# An antibody interface on a Bacteroidota STAS/SEC14 domain protein

An acidic protein surface poses a particular chemical problem. Its carboxylates are well solvated, so a binder that covers them must replace the water they lose, while also finding nonpolar surface to pack against. The site considered here, on a STAS/SEC14 domain-containing protein from Bacteroidota, mixes such acids with aromatic and aliphatic side chains across helix, strand and loop.

Target sequence: MFVSGLGFIMISDEKFIYVYNNDEKILYKSYFGNITIYDITSSWDIAIEQQLIPQGTIGVINNFLEARFDFNSLNDFKKIPEYYQQNLNAFSGLRFAIVTVSPKDMVVPVLVKEYDKGYESRPFSTVEAARQWILERF

Starting antibody Fv: VH: EVQLLESGGGLVQPGGSLRLSCAASGLTLSKKFMTWVRQAPGKGLEWVSGIQAYGGKTYYADSVKGRFTISRDNSKNTLYLQMNSLRAEDTAVYYCAKGYGDRPHIDYWGQGTLVTVSS VL: DIQMTQSPSSLSASVGDRVTITCRSSQGIKYYLAWYQQKPEKAPQSLIYAVEELYSGVPSRFSGSGSGTDFTLTISNLQPEDFATYYCQQSKSYPLTFGGGTKVEIK

In silico complex, binder last:
């Protein structure tokens, strides 16, 4: 697939790829393997510290198609919205799409959505549907 | 199975040089944060140096900056520590270690190699 | 540089005891705190990362807690193989720094 409007690509170990599309103003954040809460929060710390969410960004596609959630309990999912709330300066006003193929893994983004405040999150089964949802505002 | 095997330690006089090696198997060295940690006899752990997988940026403790150089040879899957201008306080067991992916907290330690700096 | 202060430097305990080791950083380190175990004349072994996350194979009697600058390693139901020296380490900022260690000895 050809990527038009590419702004940058950053690879962080074997677990994360950050791709920014400058025409769409969308950050594509892809995850690989077993993904813990620490993986999610520390990879966002990297993104914030390295300014991987440029001014003017309208959405994020969190792509878990090659990944699985590795959480010890359902109470651990609450750490995700807590992280976003602690970092609203970076996340306010964004649309966060969560893309996964596993119905069992869909429980996490549905539960996280109940805690959305200052941003909006929604689960999808394909990247294209997520992209259309983010872009429908514009 | 992951293995990190250090070598190159030994006795050296102050002002001398020594090159430590860490041969890796069961992992691709260039895809991990790699680090050296030392421990003087009877003392605690001291971080020495690290090298990031992505971008290859290097980092050093102030005590070794300018004297030690961390590097890797991806074709040999081997990490190096070049130690110059050695001092008595550099006497320690030197551990090669790997981070959690490209993150610097250590998930696997080598067995260590002893460096003794003495006249 | 972020200084890591561990206490106590040593403690004596009996099999079955609950022991607590503390680690304090000179600056906030969020959740970038790890714990390592080192038995005499052996290389260290990794126990915990991200304050409270156990590495695979680490017994559940080990637990970590804390945030910001104050952190705790707890060993419940101490076993003979747990007599060792324990180190904390911050990985928030370079240079990476270790605590001074806590030796846990059999009473």
């Amino acid at each position: 697939m050809f990527v038009s409007g590419l702004g940058f690509i950053m690879i962080s170990d074997e677990k994360f790829i950050y791709v920014y599309n400058n025409d769409e103003k969308i950050l594509y954040k892809s995850y690989f393997g077993n993904i813990t809460i620490y993986d999610i929060t520390s990879s966002w710390d990297i993104a914030i510290e390295q300014q991987l969410i440029p001014q003017g960004t309208i959405g994020v596609i969190n792509n878990f198609l090659e990944a699985r959630f590795d959480f010890n309990s359902l109470n651990d999912f609450k750490k995700i919205p807590e992280y976003y709330q602690q970092n609203l300066n970076a996340f306010s006003g964004l649309r966060f799409a969560i893309v996964t193929v596993s119905p069992k893994d869909m429980v996490v983004p549905v539960l996280v959505k109940e805690y959305d405040k200052g941003y909006e999150s929604r689960p999808f089964s394909t990247v294209e549907a997520a992209r259309q949802w983010i872009l429908e505002r514009f | 199975e992951v293995q990190l095997l250090e070598s190159g330690g030994g006795l050296v006089q102050p002002g001398g040089s020594l090159r430590l090696s860490c041969a890796a198997s069961g992992l691709t060295l260039s895809k991990k944060f790699m680090t050296w940690v030392r421990q003087a006899p009877g003392k605690g752990l001291e971080w020495v140096s690290g090298i990031q997988a992505y971008g290859g940026k290097t980092y050093y403790a102030d005590s070794v900056k300018g004297r030690f150089t961390i590097s890797r040879d991806n074709s040999k899957n081997t990490l190096y520590l070049q130690m110059n201008s050695l001092r008595a306080e550099d006497t320690a067991v030197y551990y090669c270690a790997k981070g959690y992916g490209d993150r610097p907290h250590i998930d696997y330690w080598g067995q260590g190699t002893l460096v003794t700096v003495s006249s | 540089d972020i200084q890591m202060t561990q206490s106590p430097s040593s403690l004596s305990a009996s099999v079955g005891d609950r022991v607590t080791i503390t680690c304090r950083s000179s600056q906030g380190i969020k959740y970038y705190l790890a714990w390592y175990q080192q038995k005499p004349e052996k290389a260290p072994q990794s126990l915990i990362y991200a304050v409270e996350e156990l590495y695979s194979g680490v017994p559940s009697r080990f637990s970590g807690s804390g945030s910001g600058t104050d952190f705790t390693l707890t060993i419940s139901n101490l076993q003979p193989e747990d007599f060792a020296t324990y180190y904390c380490q911050q990985s928030k900022s370079y240079p990476l720094t270790f605590g001074g260690g806590t030796k846990v000895e059999i009473k």

All structures here are computed, and every effect on binding is a judgement drawn from how a predicted interface was rated, with nothing measured. Binder residues are marked HC (heavy chain) or LC (light chain), and unmarked residues belong to the target. Numbering runs sequentially along each chain. Each step applies two swaps to the running best and is compared with it.

## The CDR-H3 arginine and the light-chain loops

Step 1 combines HC K31I with HC R103K. HC K31 only grazes D13, whereas HC R103 forms salt bridges with D13 and D39, hydrogen-bonds to S42 and packs against F16 and I46. The result is a large predicted loss, with no reliable binding pose. Lysine keeps the charge but lacks the flat guanidinium group that can engage several partners at once. That may be the cause, although HC K31I could contribute.

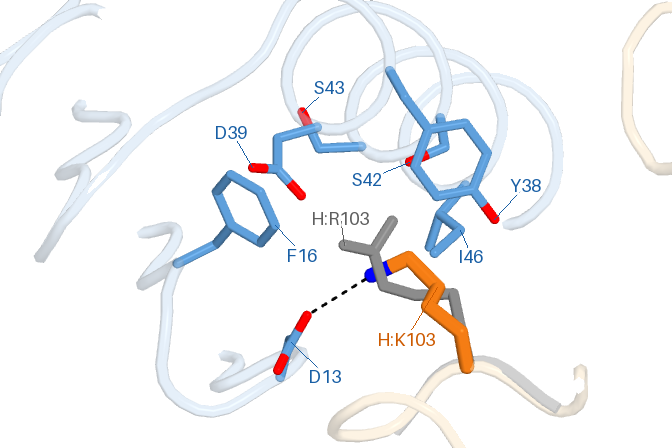
HC R103K near D13, F16, D39, S42 and I46, with the old side chain gray, the new one orange and target residues blue. Throughout, dashed lines are the polar contacts of just the one model drawn; the discussion ignores those that don't recur across predictions.

Step 2 makes LC A50M and LC E53K in CDR-L2. The alanine lies against Y38, and the glutamate has no stable target contact. Predicted binding falls sharply, and the complex cannot be placed with confidence. Methionine may be too long for the space beside Y38, though its effect is inseparable from the charge reversal.

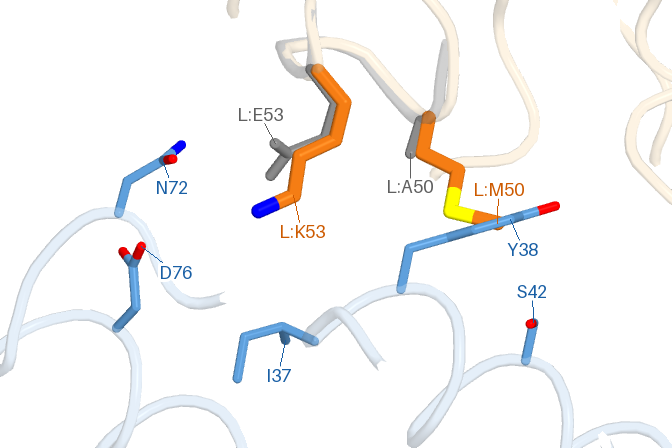
LC A50M and LC E53K, overlaid near I37, Y38, S42, N72 and D76.

In step 3, HC G101L replaces a glycine that brushes D13, and LC Y32E replaces a tyrosine that packs against and hydrogen-bonds to D45. A large predicted loss follows, again without a dependable pose. Glutamate would bring a repelling charge toward D45, and leucine could restrict a turn that glycine makes easily.

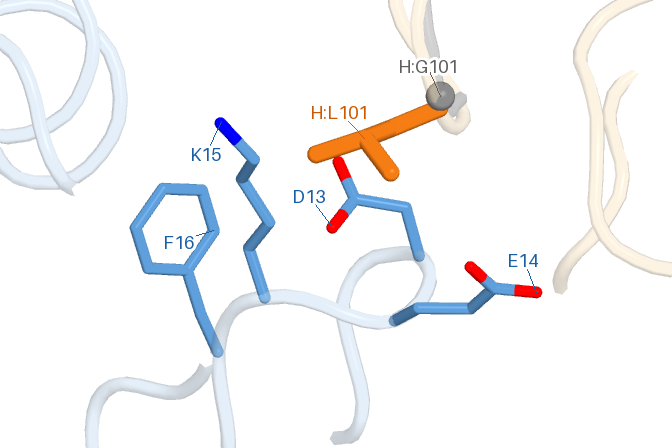
HC G101L, overlaid near D13, E14, K15 and F16.

Step 4 pairs HC R103Y with LC Y32Q, altering both the arginine that bridges D13 and D39 and the tyrosine on D45. The predicted loss is large, and no convincing arrangement emerges. Both replacements can donate hydrogen bonds, but tyrosine probably cannot compensate two carboxylates, and glutamine offers no ring for packing.

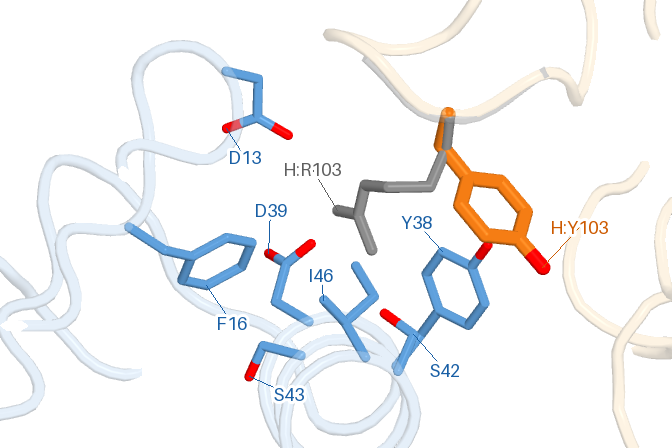
HC R103Y, overlaid near D13, F16, D39, S42 and I46.

Step 5 tries HC R103V at the same salt-bridging position, with LC E53L at a position lacking steady contacts. This too brings a large predicted loss and an uncertain pose. Valine has neither the reach nor the charge of arginine, which makes it the likelier cause. The starting design remains the running best.

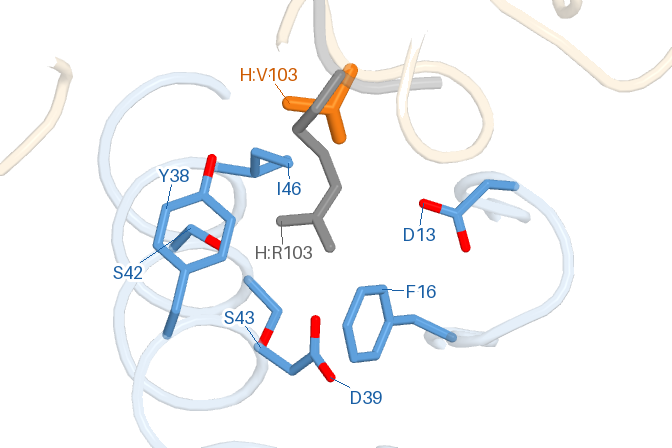
HC R103V, overlaid near D13, F16, D39, S42 and I46.

## CDR-H3 between the target strand and helix

Step 6 introduces HC Y100K and HC D102H. The tyrosine packs against Y38, while the aspartate makes only marginal contact with D13. The pair produces a large predicted loss and no trustworthy pose. Losing the aromatic contact is one plausible reason. Adding positive charge while removing an acid is evidently not enough, even on this surface.

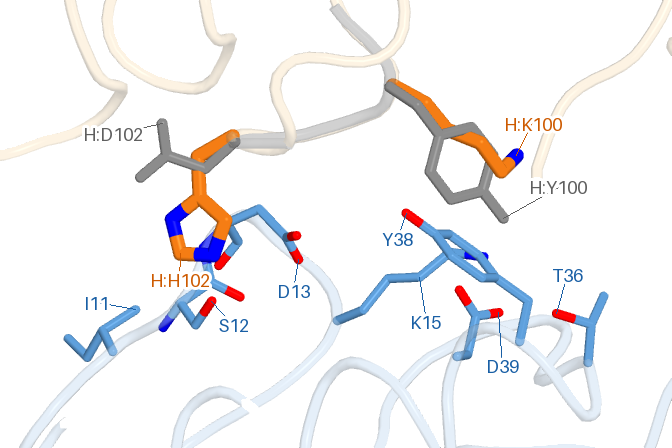
HC Y100K and HC D102H, overlaid near I11, D13, K15, Y38 and D39.

Step 7 combines HC K32S, at a lysine that forms a salt bridge with E14, and HC D102L, at the aspartate skirting D13. The outcome is a predicted gain, and both swaps enter the running best. HC S32 hardly reaches E14, but HC L102 packs against I11, D13 and I46. Leucine probably helps by covering nonpolar surface and removing a like charge near D13, although neither swap is tested alone.

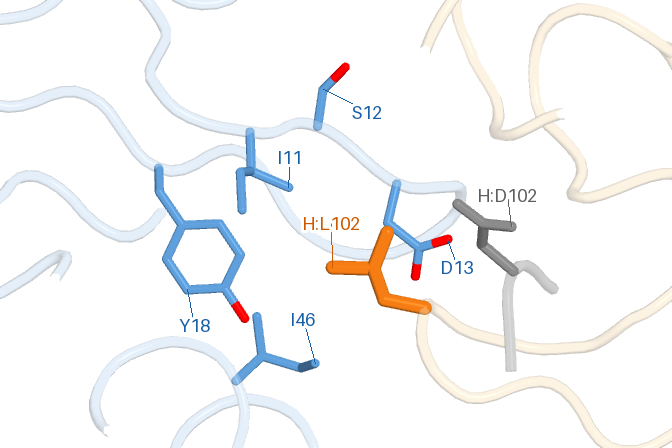
HC D102L among I11, S12, D13, Y18 and I46.

Step 8 makes HC R103F and LC Y31T. In the new running best, the arginine packs against I46 and pairs with E49. LC Y31 rests on Y38 and hydrogen-bonds to T41, D45 and the backbone of T41 and S42. A large predicted loss results, with the pose unresolved. Phenylalanine could cover I46 but cannot form a salt bridge, and the shorter threonine may add to the cost.

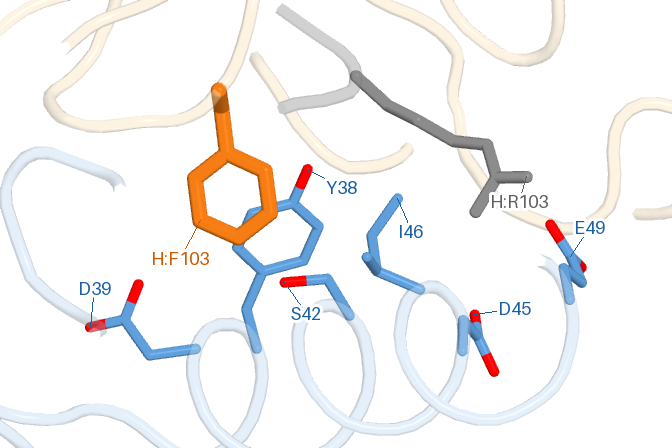
HC R103F, overlaid near S42, D45, I46 and E49.

Step 9 applies HC R103W to the arginine on I46 and E49, and HC H105D to a histidine that packs against Y38. Predicted binding drops steeply, leaving no credible pose. Together the swaps remove a positive charge and add a negative one, a likely mismatch with this acidic helix that tryptophan's bulk does not offset.

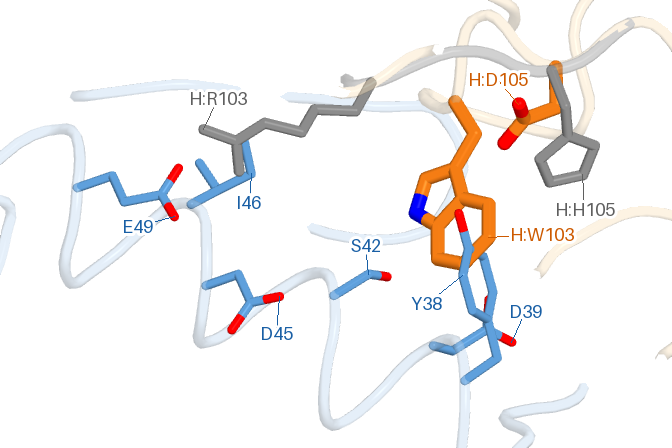
HC R103W and HC H105D, overlaid near Y38, D39, I46 and E49.

## CDR-H3 and the CDR-L1 tyrosine

Step 10 combines HC K98N with HC Y100F. The lysine now forms a salt bridge with E14, and the tyrosine hydrogen-bonds to K15 and D39 while packing against both and Y38. The predicted loss is large. HC N98 has no lasting contact, and HC F100 lies against E14 instead of the tyrosine's partners. HC K31 also packs against E14, and the HC R103 backbone bonds to Y38. These additions apparently fail to repay the lost salt bridge and hydroxyl bonds.

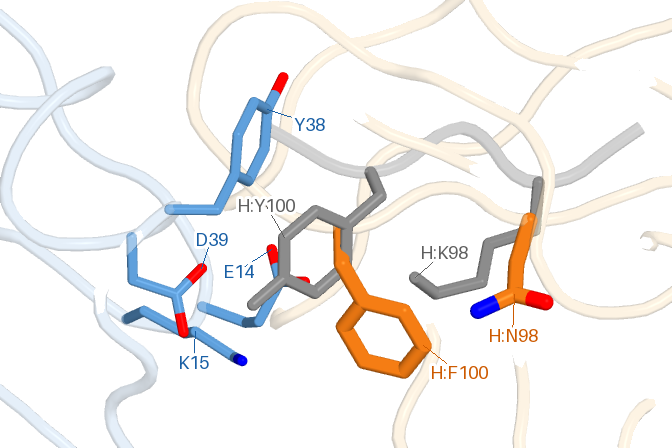
HC K98N and HC Y100F near E14, K15, Y38 and D39.

Step 11 pairs HC L102K with LC Y32T. The leucine contacts I11, D13 and I46, and the tyrosine packs against S42 and D45, hydrogen-bonding to the latter. This yields a large predicted loss, without a secure pose. Lysine would place a charge near two isoleucines, and threonine is probably too short to reach D45.

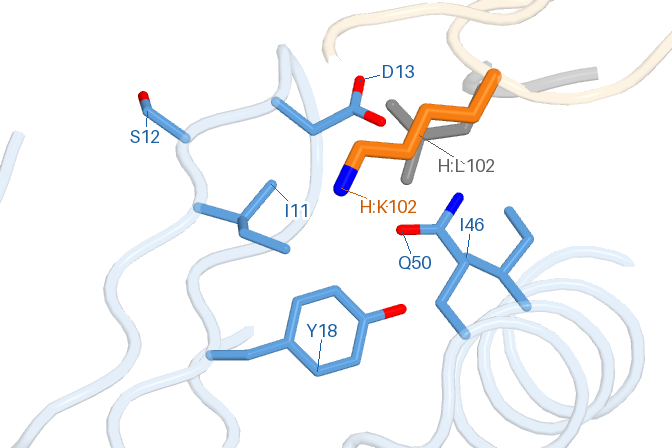
HC L102K among I11, D13, Y18, I46 and Q50.

Step 12 makes HC Y100F and LC Y32V, replacing the tyrosine bonded to K15 and D39 and the one bonded to D45. There is a predicted loss, though a less severe one. The pose shifts: HC F100 again meets E14, LC V32 packs against Y38, and LC E52 gains a hydrogen bond to N72. Without the two hydroxyls, the binder seems to settle into a less favorable register. The design from step 7 remains the running best.

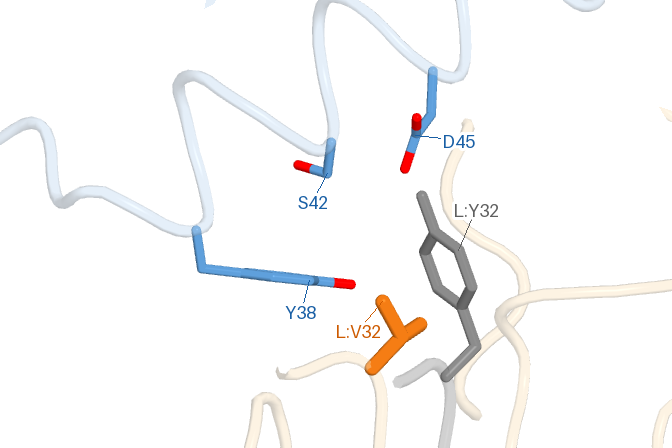
LC Y32V near Y38, S42 and D45.

## CDR-H2, CDR-H3 and their light-chain neighbors

Step 13 introduces HC Q52N and HC D107S, replacing two residues with no consistent target contact. A predicted gain follows, and both are carried forward. HC N52 lightly touches E49 and Q50, while HC S107 stays clear of the target. The HC A53 backbone gains a hydrogen bond to Q50, and HC L102 now packs against Y18. The effect seems indirect, perhaps through closer seating of CDR-H2 or reduced negative charge.

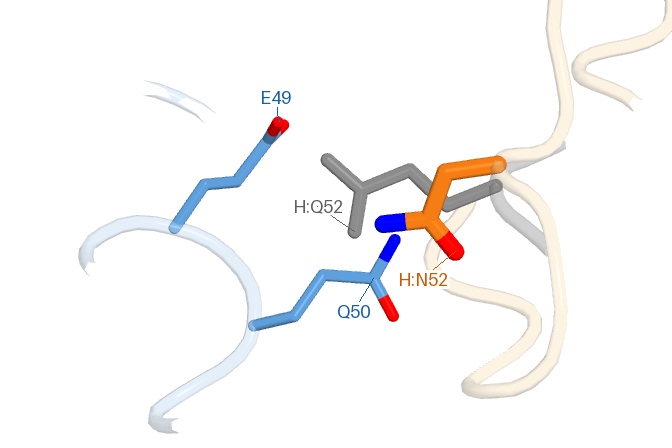
HC Q52N, overlaid near E49 and Q50.

Step 14 combines HC Y54T with LC Y31Q. HC Y54 packs against I11 and hydrogen-bonds to the side chain and backbone of S12, while LC Y31 packs against I37 and Y38. The result is a predicted gain, and the variant becomes the running best. HC T54 keeps the I11 contact, whereas LC Q31 only grazes Y38. HC A53 now packs against I11, HC K31 meets D13, and HC N52 hydrogen-bonds to Q50. The HC A53 bond to Q50 disappears, as does packing by HC L102 on I46 and HC H105 on Y38. Threonine may let CDR-H2 sit closer to the strand, but this exchange of contacts does not clearly explain the gain.

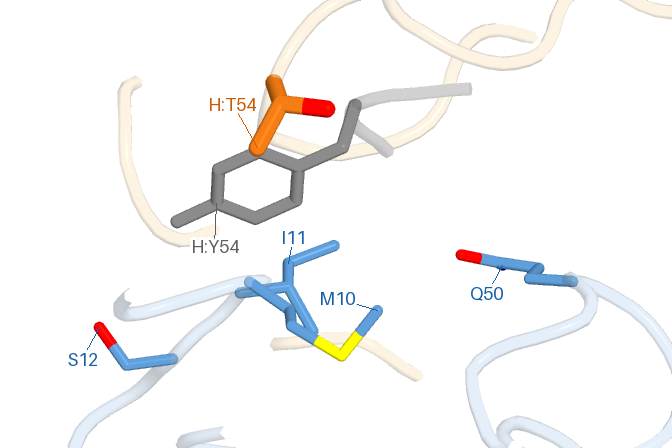
HC Y54T near M10, I11, S12 and Q50.

Step 15 makes HC R103G and LC A50L. The arginine, though close to the like-charged K15, pairs with D39, hydrogen-bonds to S42 and packs against F16, Y38, S42 and I46. The alanine still rests on Y38. The predicted loss is large, and no pose is well supported. Glycine gives up all those side-chain contacts, and leucine, like methionine earlier, may crowd Y38.

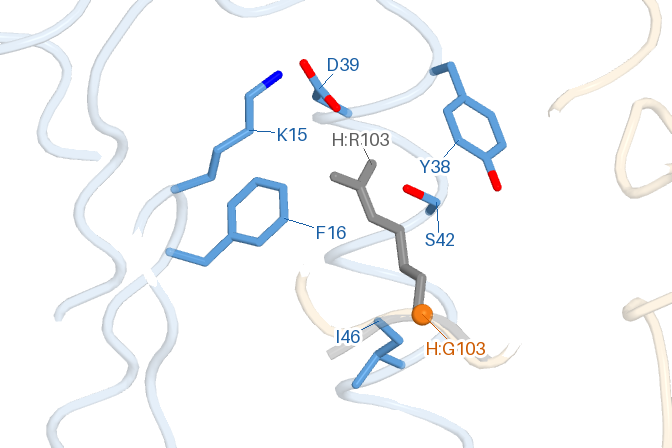
HC R103G, overlaid near K15, F16, Y38, D39, S42 and I46.

## The resulting complex

The best design overall is that of step 14, carrying HC K32S, HC Q52N, HC Y54T, HC D102L, HC D107S and LC Y31Q. It shows a large predicted gain over the start, with a confidently modelled interface.

Final sequence: VH: EVQLLESGGGLVQPGGSLRLSCAASGLTLSKSFMTWVRQAPGKGLEWVSGINATGGKTYYADSVKGRFTISRDNSKNTLYLQMNSLRAEDTAVYYCAKGYGLRPHISYWGQGTLVTVSS VL: DIQMTQSPSSLSASVGDRVTITCRSSQGIKQYLAWYQQKPEKAPQSLIYAVEELYSGVPSRFSGSGSGTDFTLTISNLQPEDFATYYCQQSKSYPLTFGGGTKVEIK

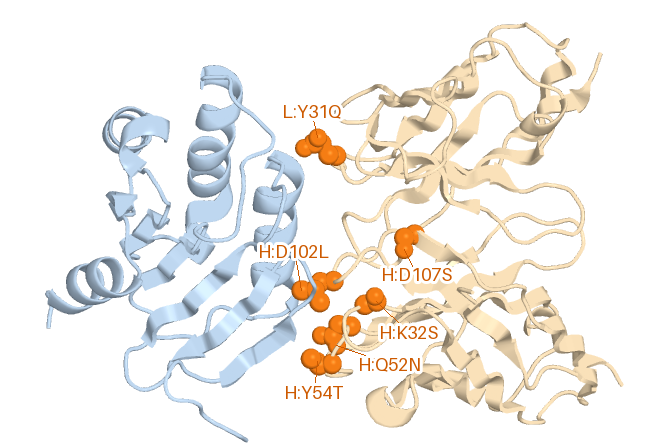
The whole final complex, with the target pale blue, the binder pale orange and side chains that differ from the start as orange spheres.

## What the target wants from a binder

Because all swaps come in pairs, these preferences are inferences. The predictions most consistently favor arginine at HC 103, supplying both a salt bridge to D39 and packing against F16 and I46. Every variant replacing it, even with lysine, shows a large predicted loss. Beside it they favor leucine at HC 102, covering I11 and Y18, over the charged or polar residues tried.

Along the helix, the predictions favor tyrosine at LC 32 and lysine at LC 30, both engaging D45. Y38 is surrounded by LC Y32, LC Y49, HC H105 and the small LC A50. In CDR-H2, compact HC A53 and HC T54 meet I11, while polar HC N52, HC K57 and HC Y59 bond to Q50, Q51 and E49, respectively.

The patterns to avoid are new acids facing the helix, larger side chains at LC 50 and loss of the LC 32 tyrosine. Tyrosine is also favored at HC 100, although it has no steady contact in the final model. By contrast, the HC K32 salt bridge and the rings at HC 54 and LC 31 can be given up in designs predicted to bind better.